# Substitutions in a minibinder against a SnoaL-like domain

The binder covered a patch of β-strand on a SnoaL-like domain-containing protein from leotiomyceta. Nonpolar side chains and a threonine formed the centre of this surface, bordered by a turn, a glycine-rich loop and the charged N-terminal segment.

Target sequence: MGSAHPPKEDSIVAFEQVLPELKKTLVHLRHDYNKHEPEYFAAVENLSDHDLVGFSADNFESVRAATSAYGIHLFGKLRIPAMSDPSGPAYVHFRIFIGGGDEPPKLHCIHTEERDDPSGGKTYKAIFTKDDELEWFDT

Starting 69-residue minibinder: SDEDYMDFIREILESWVESMKKLRDKEERQRAIDFMEDFLRRYYRKHPNVSPEGKKLHEDALKTVKSYQ

Modelled complex:
């Protein structure tokens, strides 16, 4: 994967093309996870849907690019403006796929993470902090 | 900007070269070659005001991709 950097023209254009789907997907994802796995979205449990997705391209703060045999992958870090403490959970990680030809960029996923805790348990989150680095994720 | 154009090519090509080191399947390798060549040509077409430096980078990137044929 390339180094993380502020998004530039091409990443911003791709982001704006997927932004409506990103907002819909985030709302649906929180709804679905809250049925049985509410830990993932606990940090934003008190936000309305409107506040949850109140972001724009100005909130797209960091991107990493990678390639596979199938195309270009953009991994993005997106701030939720309604989360007032940026040192706490305030960020969504998402992935855009850019295939060949004239196909528009597609939202691949919004990251939901299960990670082993050094203390022996597990953590579950979909809302990240500013210091959480963009890593390769499939889901 | 012209610098953004060049930076994206450098970033994507570097990642592509690393991916090609790992791809063993002949069909996957050819797909990756076809994709990157098509992407570079389309990306250049979208930037008609690219500098002489950007044009050279584009040409060098295509040469690199074609060397995997």
């Amino acid at each position: 994967m390339g180094s993380a950097h502020p998004p530039k023209e091409d990443s911003i254009v791709a982001f704006e093309q997927v932004l409506p789907e990103l907002k819909k997907t985030l709302v649906h994802l929180r709804h679905d996870y809250n049925k049985h796995e509410p830990e993932y979205f606990a940090a934003v449990e008190n936000l309305s849907d409107h506040d949850l997705v109140g972001f724009s391209a100005d909130n797209f703060e960091s991107v990493r690019a990678a390639t596979s045999a199938y195309g270009i992958h953009l991994f993005g870090k997106l701030r939720i403006p309604a989360m007032s403490d940026p040192s706490g959970p305030a960020y969504v990680h998402f992935r855009i796929f850019i295939g060949g030809g004239d196909e528009p960029p597609k939202l691949h996923c919004i990251h939901t993470e299960e990670r082993d805790d050094p203390s022996g348990g597990k953590t579950y989150k979909a809302i990240f902090t500013k210091d959480d680095e963009l890593e390769w994720f499939d889901t | 900007s012209d610098e953004d154009y060049m930076d994206f090519i450098r970033e994507i090509l570097e990642s592509w070269v690393e991916s090609m080191k790992k791809l063993r399947d002949k069909e996957e390798r050819q797909r990756a070659i076809d994709f990157m060549e098509d992407f570079l040509r389309r990306y250049y077409r979208k930037h008609p005001n690219v500098s002489p430096e950007g044009k050279k980078l584009h040409e060098d990137a295509l040469k690199t991709v074609k060397s995997y044929q």

None of these binders was made or assayed; all structures and binding effects are predictions.

The binder's first helix ran from the target's N-terminal segment along the strand at A65 to S68. Its second helix covered the target's turn at A69 and Y70 and loop at G99 to D102, and both helices met target I72. Each trial modified the current lead and was compared with it. Substitutions were carried forward only where stated.

## Trial 1: F8L and F35L

The F8L and F35L variant was predicted to be a much weaker binder than the starting design. Binder F8 had rested against target L74, and binder F35 against target G71, I72, G99 and G100. The variant could not be placed reliably. Leucine may have filled these spaces less fully than aromatic rings, although neither substitution was tested alone.

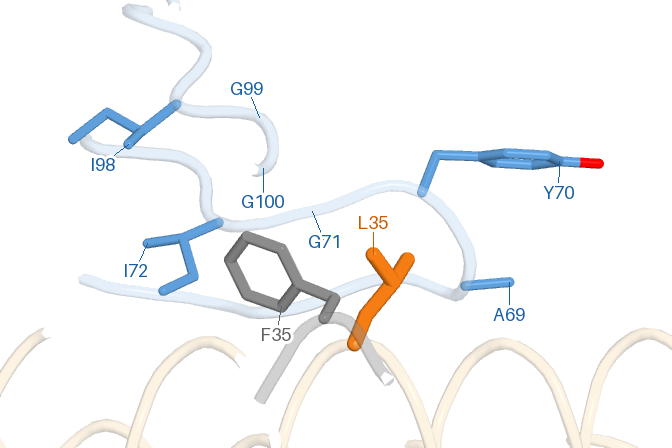
Binder F35L near target G71, I72, G99 and G100, with the old side chain gray, the new one orange and target residues blue. Throughout, dashed lines are the polar contacts of just the one model drawn; the description keeps to bonds found in a majority of the models.

## Trial 2: D38H

For D38H, the predicted change in binding was a decrease. In the binder's second helix, aspartate had hydrogen-bonded to the backbone of target G101, whereas histidine bonded to that of G100. The bulkier ring may have suited this loop less well.

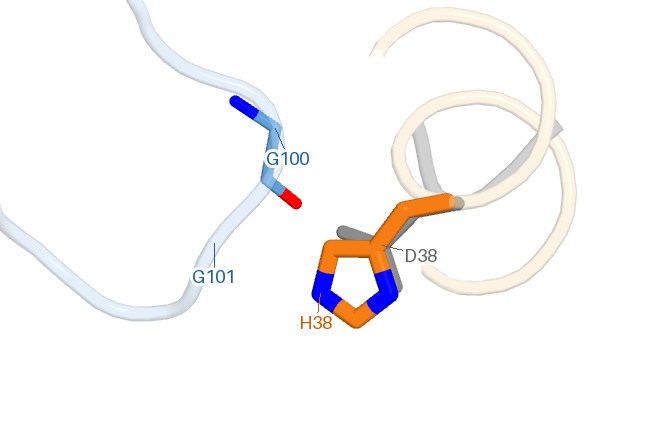
Binder D38H beside target G100 and G101.

## Trial 3: I12W and W16N

With I12W and W16N, computed affinity declined sharply. Binder I12 had nestled against target T67 and I72, while binder W16 touched T67 and hydrogen-bonded to it through its own backbone. No dependable complex emerged, leaving crowding at position 12 and lost bulk at position 16 as possible causes.

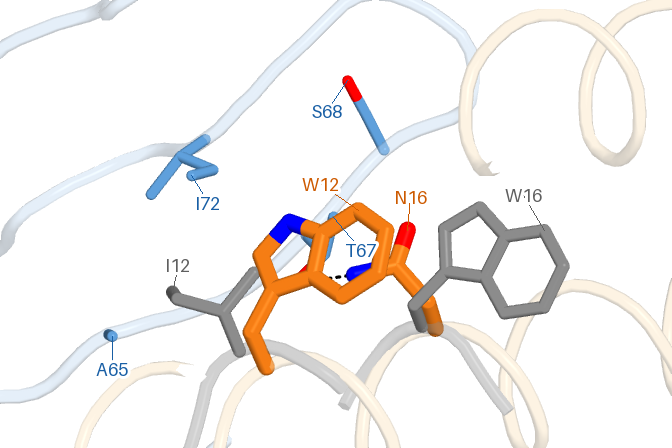
Binder I12W and W16N near target T67 and I72.

## Trial 4: I12V

The I12V variant's predicted affinity fell steeply. Valine, one carbon smaller, still reached target I72 but lost T67. Binder S15 also lost its backbone hydrogen bond to target T67, and binder L23 left target A69, although binder E11 gained contact with target H5. The full isoleucine may help seat the first helix.

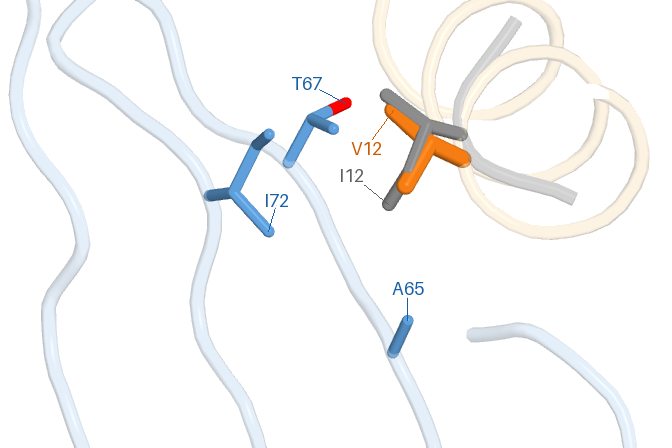
Binder I12V with target A65, T67 and I72.

## Trial 5: S1T and L23M

Introducing S1T and L23M into the binder's loop regions impaired modelled binding. Threonine kept the backbone hydrogen bond to target E9, but methionine only grazed target A69, where leucine had rested. Binder I12 and S15 also lost interactions with target T67, suggesting a shift in the helix for which either substitution could be responsible.

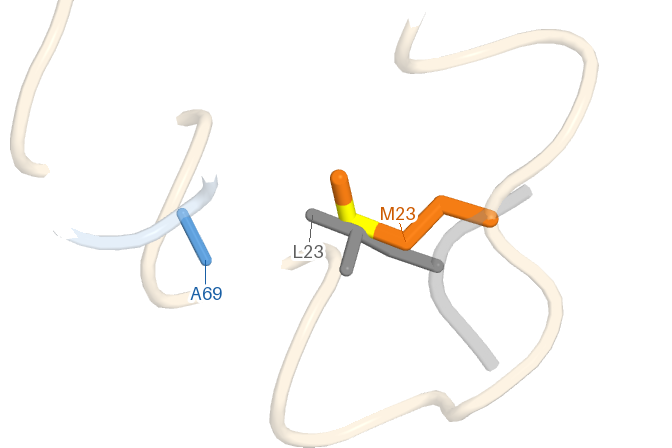
Binder L23M beside target A69.

## Trial 6: E11P

E11P was dropped, with far poorer predicted binding. Binder E11 had hydrogen-bonded to target H5 and lain against target A65; the variant's placement was uncertain. Proline lacks both the carboxylate and a backbone amide hydrogen, so it probably removed a polar contact while straining the first helix.

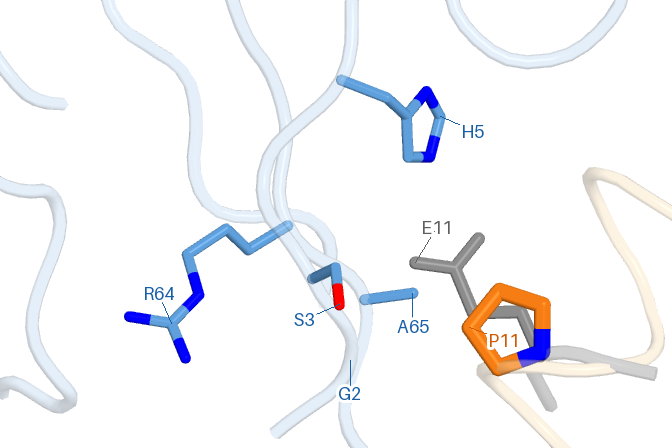
Binder E11P near target H5, R64 and A65.

## Trial 7: F8Y and Y43L

The F8Y and Y43L variant was predicted to be a weaker binder than the current lead. Binder residue 8 moved from target L74 to D10, while residue 43 lost its hydrogen bond to D10 and scarcely reached it. Binder D4 gained a hydrogen bond to the backbone of target E9, apparently too little to offset the lost nonpolar and polar contacts.

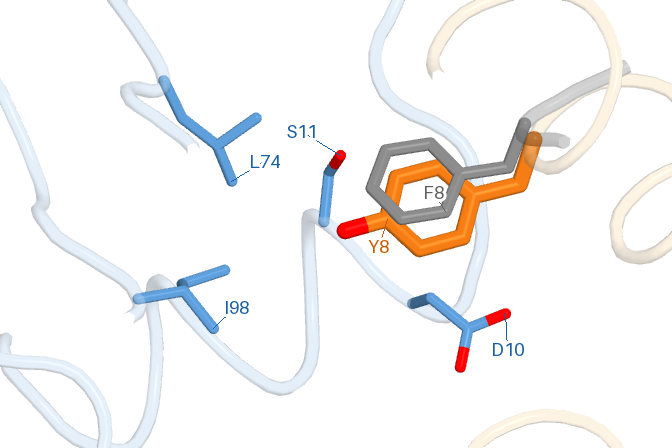
Binder F8Y near target D10 and L74.

## Trial 8: F39L

For F39L, the computed effect on binding was a large decrease. Binder F39 had leaned on target I72 from the second helix, and with leucine no trustworthy arrangement was found. Because leucine is also nonpolar, the ring's size or shape probably mattered.

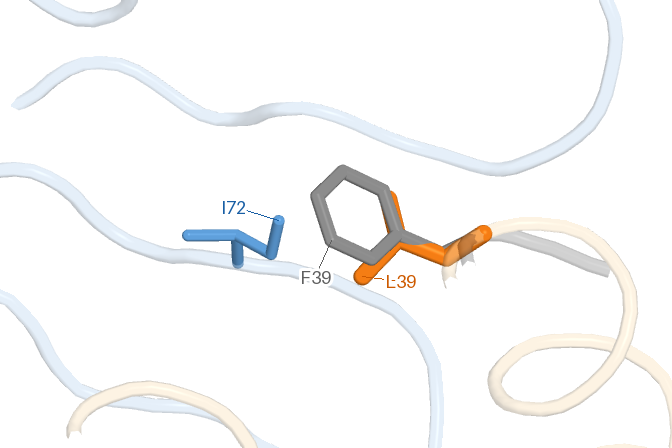
Binder F39L beside target I72.

## Trial 9: E11N and Y43N

With E11N and Y43N, modelled affinity dropped far below that of the current lead. Binder E11 and Y43 had hydrogen-bonded to target H5 and D10, respectively. Asparagine can form such bonds but may have been too short here, an inference that the poorly defined complex could not confirm.

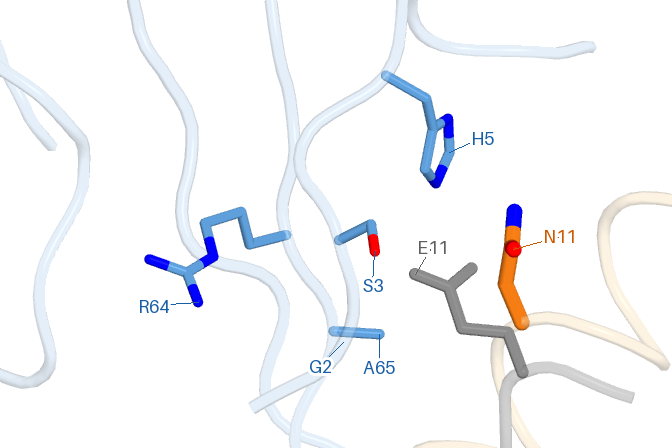
Binder E11N near target S3, H5 and A65.

## Trial 10: S19T

The S19T variant's predicted affinity increased. Threonine kept serine's hydrogen bond to the backbone of target T67, added one to its side chain and settled against target S68. The extra methyl group plausibly supplied contact while orienting the hydroxyl toward the strand. This variant became the current lead.

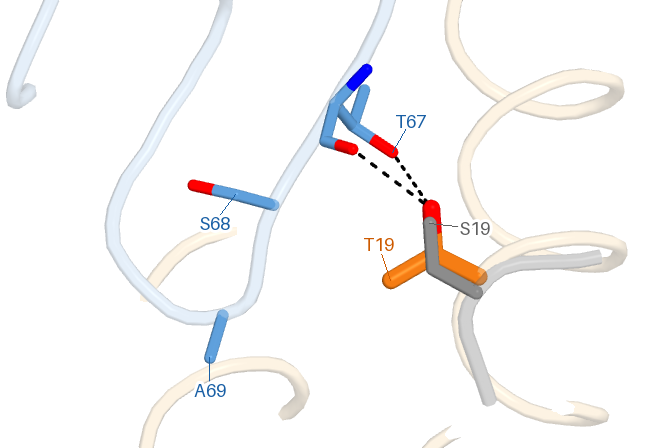
Binder S19T with target T67, S68 and A69.

## Trial 11: W16F and V65A

Introducing W16F and V65A severely impaired predicted binding. The backbone of binder W16 had hydrogen-bonded to target T67, while binder V65, in the third helix, had no persistent target contact. The variant could not be positioned with confidence. These contacts do not explain the loss, though smaller side chains might have loosened the binder's own fold.

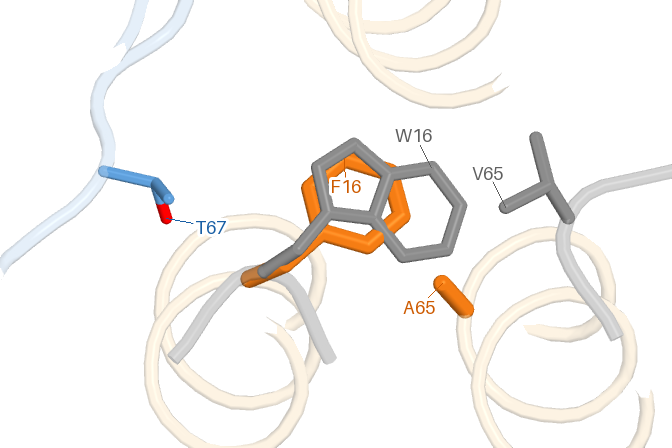
Binder W16F and V65A, shown with target T67.

## Trial 12: F39W and Y44L

F39W and Y44L were predicted to improve binding and joined S19T in the current lead. Tryptophan preserved the contact with target I72, and binder R42 gained a hydrogen bond to the backbone of target G99. Binder residue 44 had no lasting target contact before or after. A preference for a large aromatic at position 39 would also fit F39L, but Y44L may have contributed indirectly.

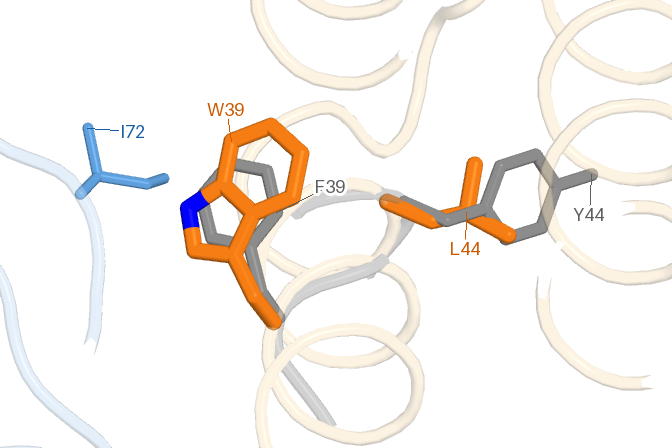
Binder F39W and Y44L, shown with target I72.

## Trial 13: E11P

Made on the updated lead, E11P was predicted to be a much weaker binder. Proline still touched target H5 but lost the hydrogen bond to it and the contact with target A65. The salt bridge from binder D7 to target K8 disappeared, as did backbone hydrogen bonds from binder S1 and S15, consistent with a disturbance along the first helix.

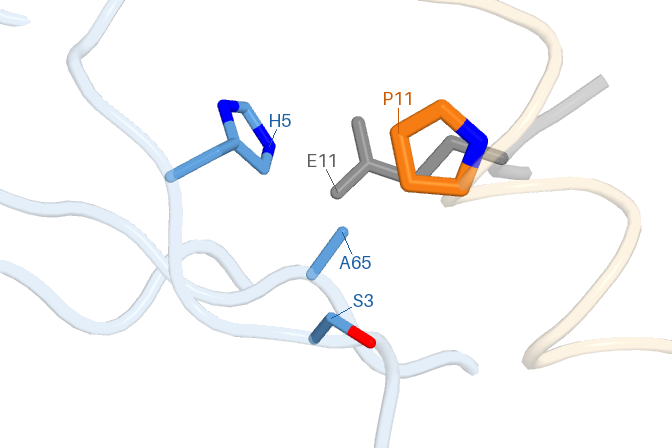
Binder E11P with target S3, H5 and A65.

## Trial 14: E28D and D38S

For E28D with D38S, the predicted change in binding was an increase, and both were carried forward. Binder residue 28 stayed against target A69. At position 38, serine exchanged aspartate's hydrogen bond to the target G101 backbone for one to G100. Histidine had done likewise, but serine also fitted closely against G100, perhaps because it is small. Binder A32 gained a backbone hydrogen bond with target A69, and binder F35 shifted from target G99 and G100 toward T67. Neither substitution can be credited alone.

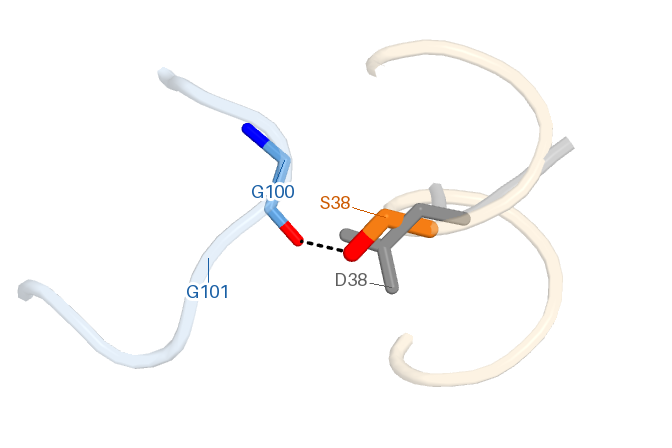
Binder D38S beside target G100 and G101.

## Trial 15: R42Q and Y43N

With R42Q and Y43N, computed affinity declined greatly. Glutamine retained arginine's contacts with target G101 but reduced the salt bridge with target D102 to a hydrogen bond. Asparagine lost tyrosine's hold on target D10. The second helix thus gave up both charge and reach, either of which may have mattered.

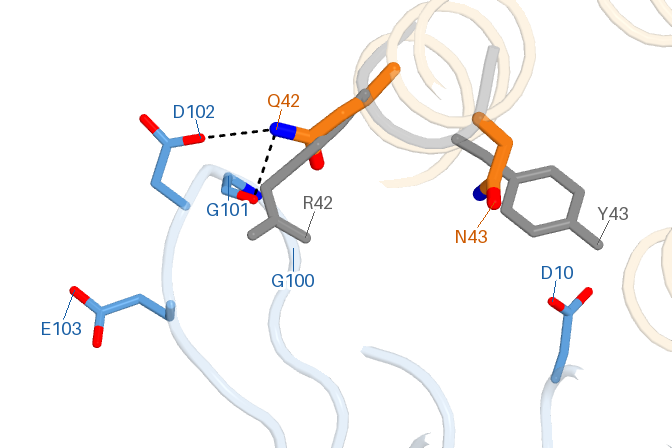
Binder R42Q and Y43N near target D10, G101 and D102.

## Trial 16: T19S and D28E

On reverting to the starting residues through T19S and D28E, predicted affinity decreased. Serine kept its hydrogen bonds to target T67 but lost S68, and glutamate only brushed target A69, against which aspartate had rested. Binder S15 also lost a hydrogen bond to T67. This agreed with the earlier benefit of threonine without isolating position 28.

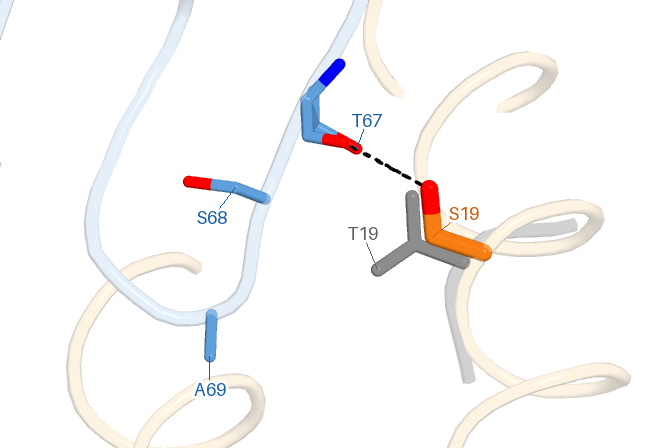
Binder T19S with target T67, S68 and A69.

## Trial 17: I12E

Introducing I12E greatly impaired modelled binding. Isoleucine had lain against target I72, whereas the glutamate variant gave no credible complex. Burying a carboxylate beside this nonpolar residue would probably cost hydration with little in return.

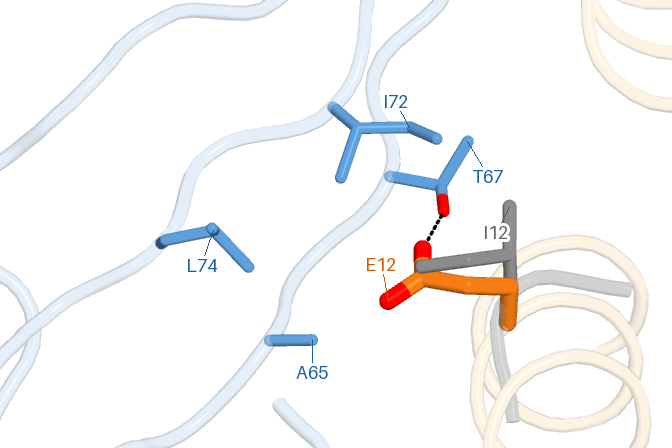
Binder I12E near target T67, I72 and L74.

## Trial 18: I12R and D28W

I12R with D28W was discarded, its predicted binding far worse. Binder I12 and D28 had contacted target I72 and A69, respectively, and the new contacts could not be established. A long, charged residue probably suited position 12 poorly, though tryptophan could also have crowded the target's turn.

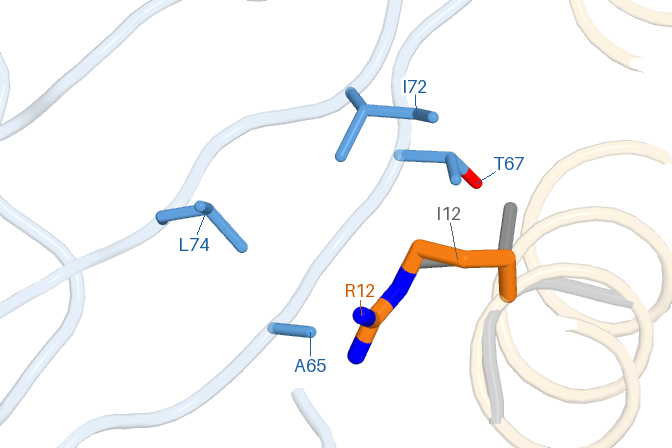
Binder I12R, laid onto the earlier design's pose, near target T67, I72 and L74.

## The final design

The best design came from trial 14 and carried S19T, E28D, D38S, F39W and Y44L. It was predicted to bind far better than the starting design, through a confidently modelled interface.

Final sequence: SDEDYMDFIREILESWVETMKKLRDKEDRQRAIDFMESWLRRYLRKHPNVSPEGKKLHEDALKTVKSYQ

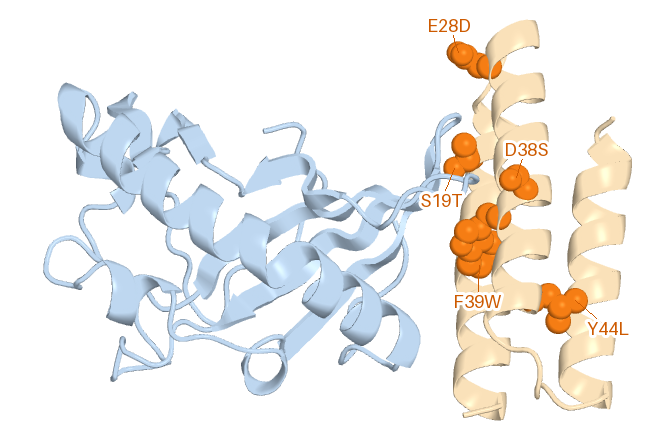
The whole final complex, with the target pale blue, the binder pale orange and side chains that differ from the start as orange spheres.

## What this target wants from a binder

The predictions favored a nonpolar centre over target I72 and L74, built from isoleucine at binder position 12 and aromatics at 8, 35 and 39. Single substitutions supported this most directly at 12 and 39. Alongside, the hydroxyls of binder S15 and T19 engaged target T67, with threonine preferred to serine at 19.

At the rim, the favored design paired binder E11 with target H5, binder R42 with target D102 and binder Y43 with target D10, all long side chains with polar tips. Shorter residues, binder D28 and S38, faced the target's turn and glycine-rich loop, although most rim evidence came from paired substitutions.

The predictions argued against shrinking or charging binder position 12, and against proline at 11, histidine at 38 and leucine at 39. Variants that replaced binder W16 or Y43 also consistently fared worse, though each carried another substitution.